# Binder design against a fibronectin type III domain-containing protein

The target is a fibronectin type III domain-containing protein from unclassified Bacteroidota.

Target sequence: MSRFSLLRLTATLSLVTLLFFGASACDSSGNDEDTTPPSAPSALAGASEDGTVALEWSAPSDGDLDGYRVYRSTSSFSDAGAATRASGDGLVSGESYSDDEASNGTTYYYRVAAVDEAGNESDLSGEIQKTPFPDPPNNP

Starting binder: SYEEYGKKVIEFVKKLLKFYKNDPEKKKAIKEYLKKNLEIIKIALKKDLSPEERKKFYEELLKIKKDFKEKLDNN

Backbone model:
């Protein structure tokens, strides 16, 4: 029993090597950078705060995500090129982001994209709209 | 003081009505917030409050603020 399992393990390793090397390698450049982009994040929601919009979303079911990009505009937008990357040059590692550079009384539109470890960016999430407002006065 | 608080509430409401001048639902919520605060402020300015009344009004003002923020940030 275990001797057949060891043979299967060896054959499985050979098959993996063969896939990189053999007939499946008609594209022998084996370019993982061209893998399918991840699914878009879902359930984007936000909370307006003083000078801040706090965002949260649900991760796509894809594995091996590197993080997220948060896009912002003062106009409704459909693609990232029409927006500013509020998250900056890096990636957001969790499913939340606080935009601390929002102006009270200005309406902002947000969308989020997932980025996988190969660098592929998903489609944008659904759009939300938030207008931050100053905190109400402290109680007397 | 409640007088000082009332001034801050009025200034806050004026600013917010400008932010939401084209949003009737949020304008309604802002005006309701002002009204509820003024009701408490009017009572508090007419007499010295007992410690129990101070606690009661503090809790009412917290609830008014919380309910208002939820209505403004309707998602």
């Amino acid at each position: 029993m275990s001797r057949f399992s060891l043979l299967r393990l060896t054959a499985t390793l050979s098959l993996v090597t063969l896939l990189f090397f053999g007939a499946s390698a008609c594209d022998s450049s084996g370019n993982d950078e061209d893998t399918t982009p991840p699914s878009a994040p879902s359930a984007l929601a936000g909370a307006s705060e003083d000078g801040t919009v706090a965002l949260e979303w649900s991760a796509p079911s894809d594995g091996d995500l590197d993080g997220y990009r948060v896009y912002r505009s003062t106009s409704s937008f459909s693609d990232a090129g029409a927006a500013t990357r509020a998250s900056g040059d890096g990636l957001v590692s969790g499913e939340s982001y606080s935009d601390d550079e929002a102006s009270n009384g200005t309406t902002y539109y947000y969308r989020v994209a997932a980025v996988d470890e190969a660098g592929n960016e998903s489609d944008l999430s659904g759009e939300i709209q938030k207008t931050p407002f100053p905190d109400p006065p402290n109680n007397p | 003081s409640y007088e000082e608080y009332g001034k801050k509430v009025i200034e806050f409401v004026k600013k917010l009505l400008k932010f939401y001048k084209n949003d009737p639902e949020k304008k309604k919520a802002i005006k309701e917030y002002l009204k509820k605060n003024l009701e408490i402020i009017k009572i508090a300015l007419k007499k010295d409050l007992s410690p129990e009344e101070r606690k009661k009004f503090y809790e009412e003002l917290l609830k008014i603020k919380k309910d208002f923020k939820e209505k403004l940030d309707n998602n």

All structures and binding effects here are computed predictions, not experimental measurements.

## L16->H, F19->H, Y33->S, L61->W

The starting binder is the template, the best design so far. Its L16 and F19 touch target P134, F19 also meets N104 and G105, Y33 grazes P136 and P137, and L61 contacts N139 and P140. What does replacing them do?

Prediction: This mutant is expected to be a much weaker binder. No reliable pose emerges; polar histidines may suit the proline poorly.

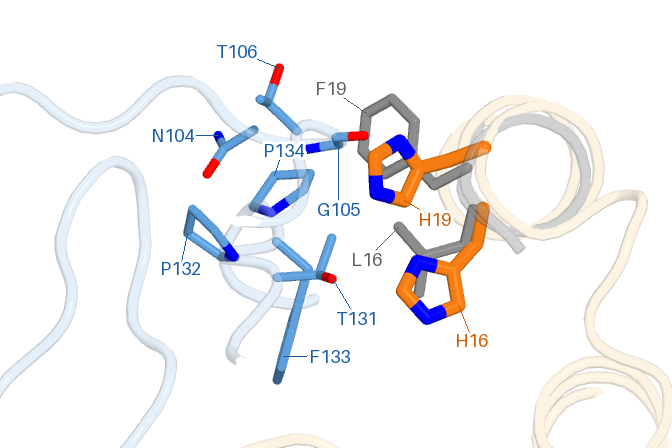
Binder F19->H and L16->H, overlaid on the template's pose, with old side chains gray, new ones orange, and target residues including N104, G105 and P134 blue. In every panel, a dashed line is a polar contact in that particular model; a bond that most other predictions lack is treated as absent in the text.

## F12->R, K69->N

Binder F12 lies along target P134 through P137, and K69 touches P136. How do arginine and asparagine compare?

Prediction: A much weaker binder is expected, with no dependable pose. Prolines stack well against aromatic rings, so losing F12 is a plausible cause.

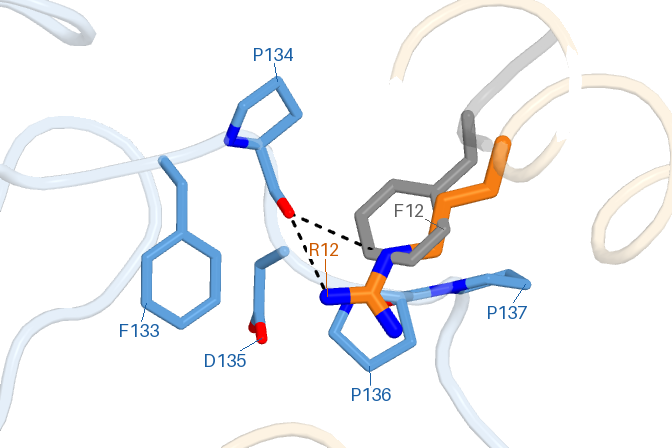
Binder F12->R beside target F133 through P137.

## Y20->F, N74->S

Binder Y20 touches target T131 and hydrogen-bonds to its backbone; N74 has no stable contact. What follows from these replacements?

Prediction: The mutant is expected to be a stronger binder and becomes the template. F20 still touches T131, and S74 gains no steady partner. The hydroxyl seems dispensable, but the contacts do not explain the gain.

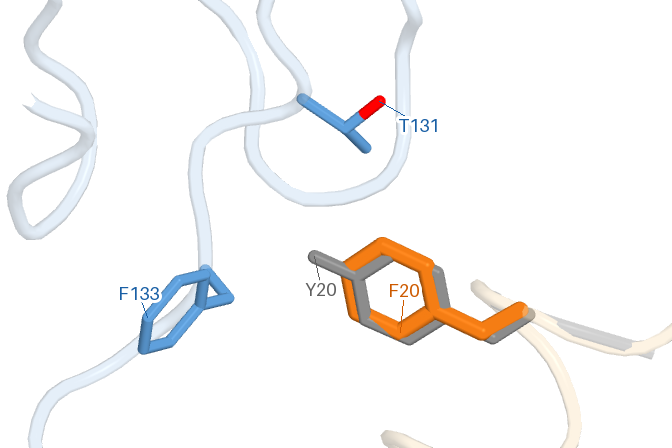
Binder Y20->F near target T131 and F133.

## V9->W, K65->W, D73->Y, N75->T

Binder V9 grazes target P137, K65 touches P136, and N75 brushes Q129 and K130. D73 contacts A47, hydrogen-bonds to S48 and forms a salt bridge with K130. How does this combination fare?

Prediction: It is expected to be a much weaker binder. Its placement is uncertain, perhaps because the added aromatic bulk crowds the interface.

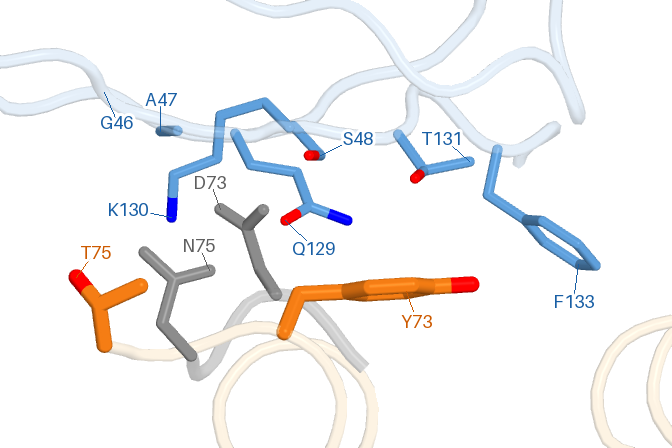
Binder D73->Y and N75->T near target A47, S48 and K130.

## K27->Q, D73->S

Binder K27 has no steady partner, while D73 bonds to target S48 and K130. What do neutral side chains change?

Prediction: A stronger binder is expected, and both replacements enter the template. S73 gives up the salt bridge but pairs backbone to backbone with target S48. Binder L16 and F20 gain target F133, and L62 takes over from L61 at N139. Serine may let the helix settle closer, though Q27, still unengaged, could also contribute.

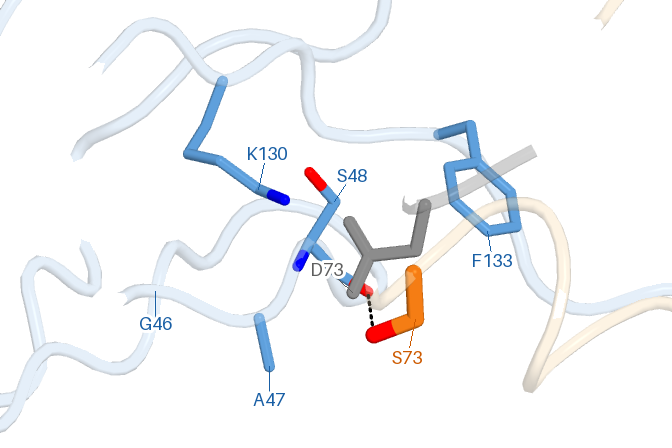
Binder D73->S beside target S48 and K130.

## F19->Y, F57->R, S73->D, S74->N

Binder F19 rests on target N104, G105 and P134, S73 bonds to S48 and K130, and S74's backbone bonds to K130. F57 has no lasting contact. Where does this mutant stand?

Prediction: It is expected to be a weaker binder. Y19 keeps the same partners and D73 restores the salt bridge, but the backbone pairing with target S48 and position 74's bond disappear. Those backbone bonds may matter more than the charge pair.

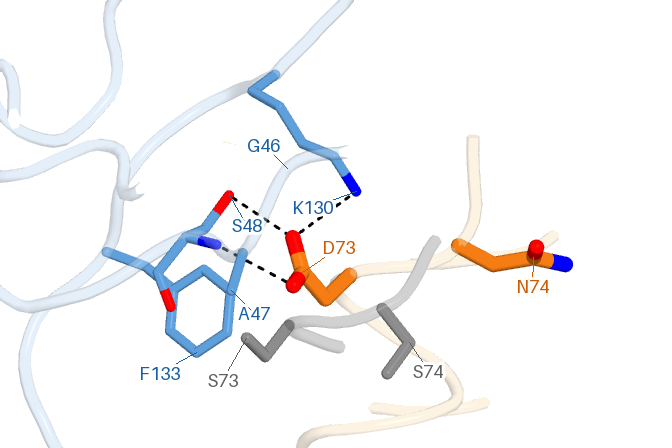
Binder S73->D and S74->N near target S48 and K130.

## Y33->I, L62->S

Binder Y33 only skims target P136 and P137, while L62 touches N139. What happens with smaller residues?

Prediction: The result is expected to be a much weaker binder, so the template stays. Neither new residue holds a contact. Binder L61 loses target P140 and K69 loses P136, while others find new partners. The original side chains may brace the helices around the target's tail.

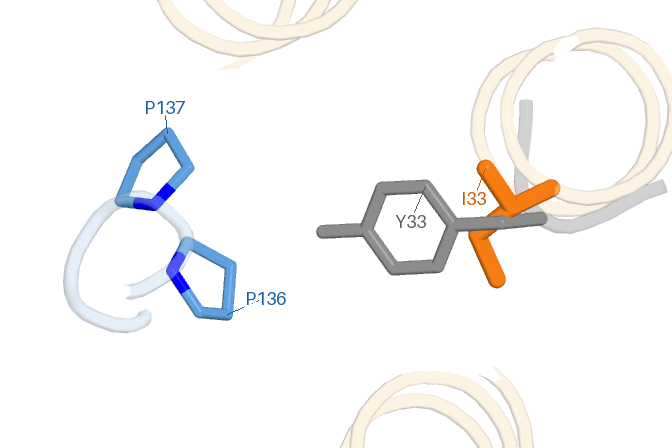
Binder Y33->I near target P136 and P137.

## Y2->F, S73->A, S74->N, N75->H

Binder Y2 touches target P140, S73 bonds to S48, and the backbones of residues 73 to 75 bond to K130. What is the effect of changing both ends?

Prediction: A weaker binder is expected. F2 keeps its contact and A73 keeps the backbone pairing, but alanine has no hydroxyl to offer target S48, and H75 only grazes K130. Either loss could contribute.

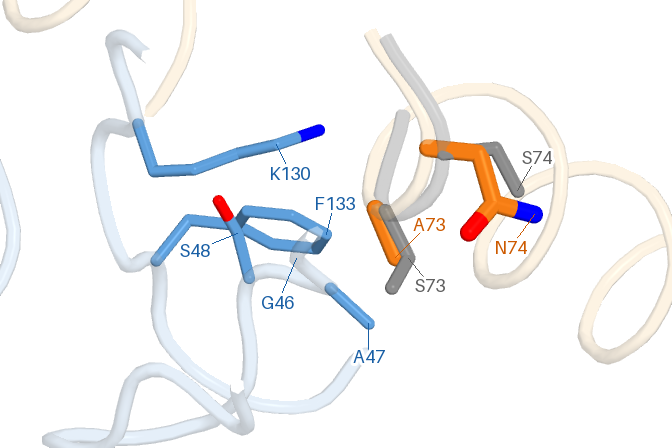
Binder S73->A and S74->N near target S48, K130 and F133.

## F20->Y, K42->D, K69->Q, S73->D

Binder F20 touches target T131 and F133, K69 meets P136 and forms a salt bridge with D135, and S73 bonds to S48 and K130. K42 has no steady partner. How do these replacements play out?

Prediction: This mutant is expected to be a weaker binder. It docks differently: Y20 skims target T107 and Q129, Q69 meets F133, and D73 has no stable contact. Losing the charge pair with target D135 may help unseat it.

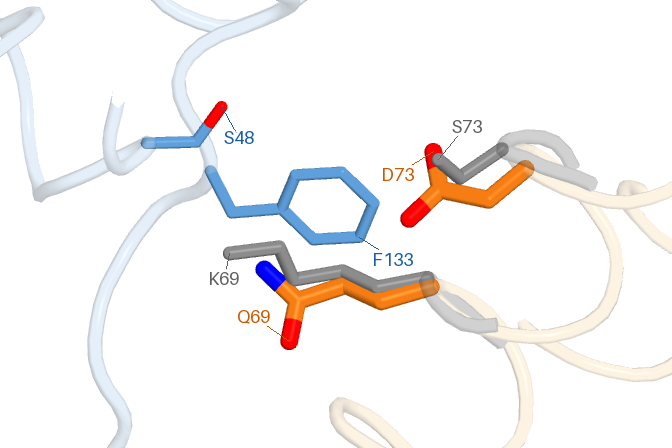
Binder S73->D and K69->Q near target S48 and F133, with the template overlaid on the new pose.

## K15->I, A29->L, F57->A, K65->R

Binder K15 grazes target P134 and K65 touches P136; A29 and F57 make no steady contact. What does this set do?

Prediction: It is expected to be a stronger binder, and the whole set joins the template. R65 lies against target P136 and P137 and hydrogen-bonds to their backbones and to N138. Arginine's branched tip suits the exposed carbonyls of a proline-rich stretch. It is the likeliest contributor, since the other replacements hold no contacts, but it is not tested alone.

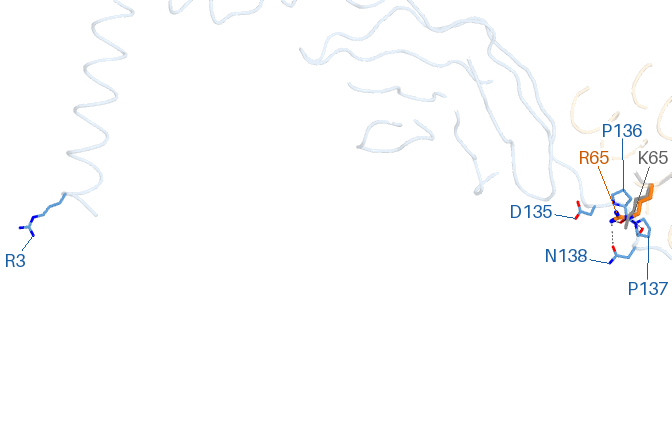
Binder K65->R beside target P136, P137 and N138.

## L62->M, F68->H

Binder L62 touches target N139, and F68 touches P136. How do methionine and histidine serve?

Prediction: Here a much weaker binder is expected. M62 keeps its partner, but H68 scarcely reaches target P136, suggesting that this proline prefers a larger, nonpolar ring.

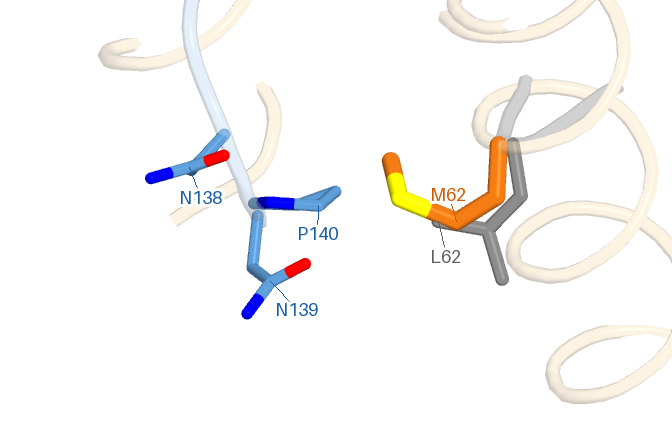
Binder L62->M beside target N138, N139 and P140.

## F19->Y, L72->Y

Binder F19 meets target N104, G105 and P134, while L72 rests on F133. What comes of tyrosine at both positions?

Prediction: The mutant is expected to be a much weaker binder. Y72 keeps target F133, but Y19 loses P134. Because Y19 retains that contact in the earlier mutant, the bulkier Y72 may be shifting the fit.

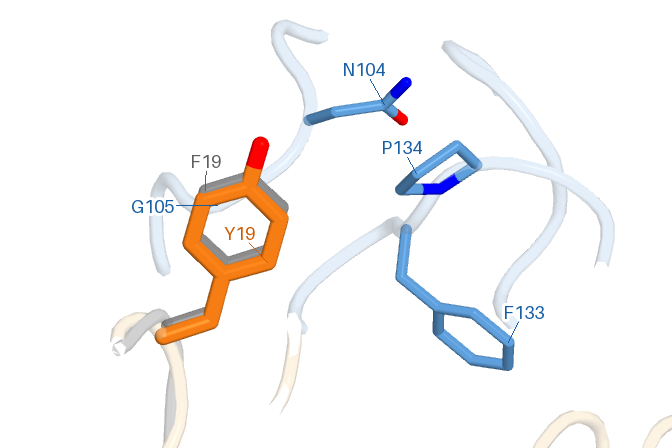
Binder F19->Y near target N104, G105 and P134.

## Y5->W, F20->H

Binder Y5 spans target P137 through P140, and F20 touches T131. What difference do other rings make?

Prediction: A weaker binder is expected. W5 gains a hydrogen bond to target N138's backbone but loses P137, while H20 still touches T131. Poorer proline coverage or added polarity at position 20 could be responsible.

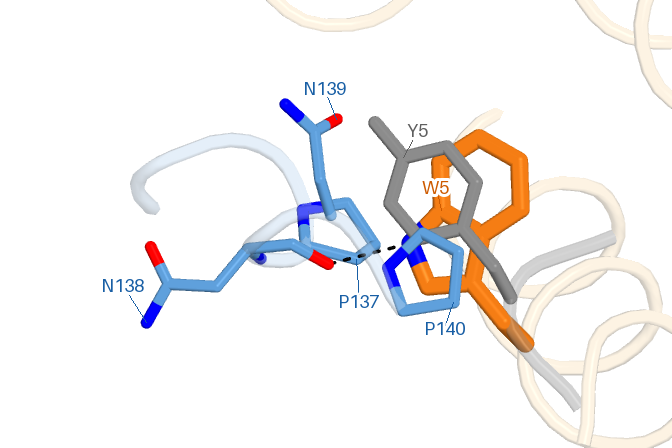
Binder Y5->W along target P137 through P140.

## Y5->M, R65->S, K69->Y, S73->T

Binder Y5 and R65 hold the target's tail around P137, K69 pairs with D135, and S73 bonds to S48. How does the interface respond to replacing them together?

Prediction: This is expected to be a much weaker binder, with no trustworthy pose. Several anchors change at once, so none can be singled out.

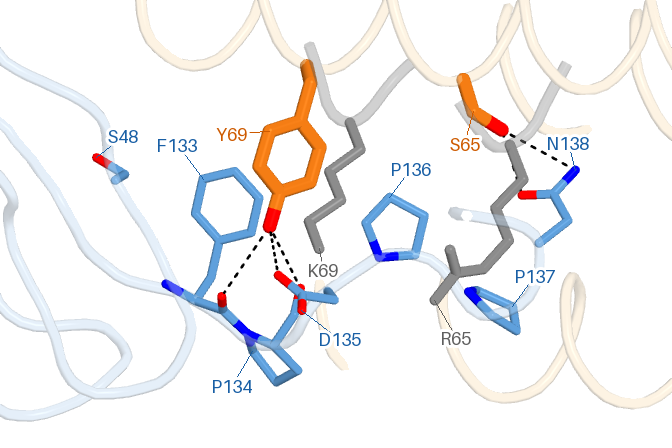
Binder K69->Y and R65->S near target F133 through N138.

## Y5->H, N75->R

Binder Y5 covers target P137 through P140, and N75's backbone bonds to K130. What do histidine and arginine bring?

Prediction: The mutant is expected to be a comparable binder, and the template stays. H5 touches target P137, N139 and P140 and bonds to N138's backbone, apparently standing in for tyrosine. R75 keeps the backbone bond, which needs no particular side chain.

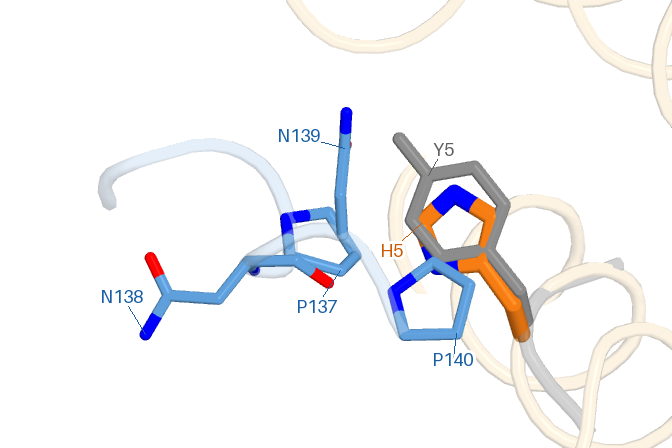
Binder Y5->H along target P137 through P140.

## L72->I, S73->D

Binder L72 touches target F133, and S73 pairs with S48's backbone. What results from isoleucine and aspartate?

Prediction: A much weaker binder is expected. I72 keeps target F133 and D73 regains the K130 salt bridge, but the backbone pairing goes, and binder F12 and F19 lose target P134. The new side chains may tilt the binder away from that proline.

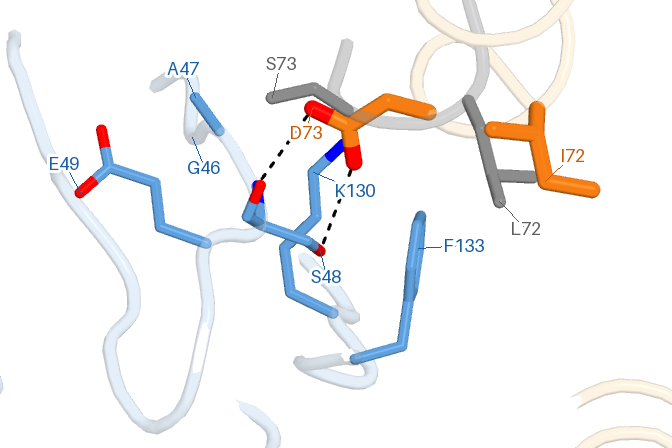
Binder S73->D and L72->I near target S48, K130 and F133.

## What this target wants from a binder

The best design carries K15->I, Y20->F, K27->Q, A29->L, F57->A, K65->R, D73->S and N74->S. It is expected to be a much stronger binder than the start, with a confidently modelled interface.

Final binder: SYEEYGKKVIEFVKILLKFFKNDPEKQKLIKEYLKKNLEIIKIALKKDLSPEERKKAYEELLKIRKDFKEKLSSN

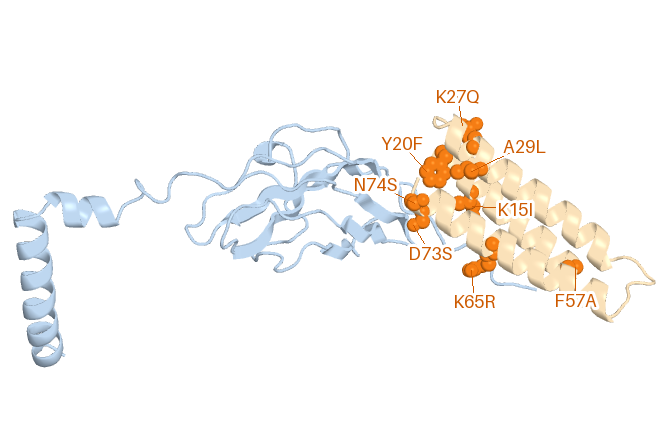
The final complex, with the target pale blue, the binder pale orange and the changed side chains as orange spheres.

The predictions favor aromatic and nonpolar cover for the target's proline-rich tail. Binder F12, F19 and F68 cover target P134 through P137, L16 and L72 meet F133, and F20 touches T131. Binder Y2, Y58, L61 and L62 surround target N139 and P140, alongside tyrosine or histidine at position 5.

Among polar contacts, they favor binder R65 bonding to the tail's backbone, K69 opposite target D135, and a small serine at 73, where the binder's backbone engages target S48 and K130.

Although replacements are never tested singly, the predictions discourage aspartate at binder position 73 despite its salt bridge, more polar residues at 12, 16, 19, 20 and 68, smaller ones at 33, and changes to L72.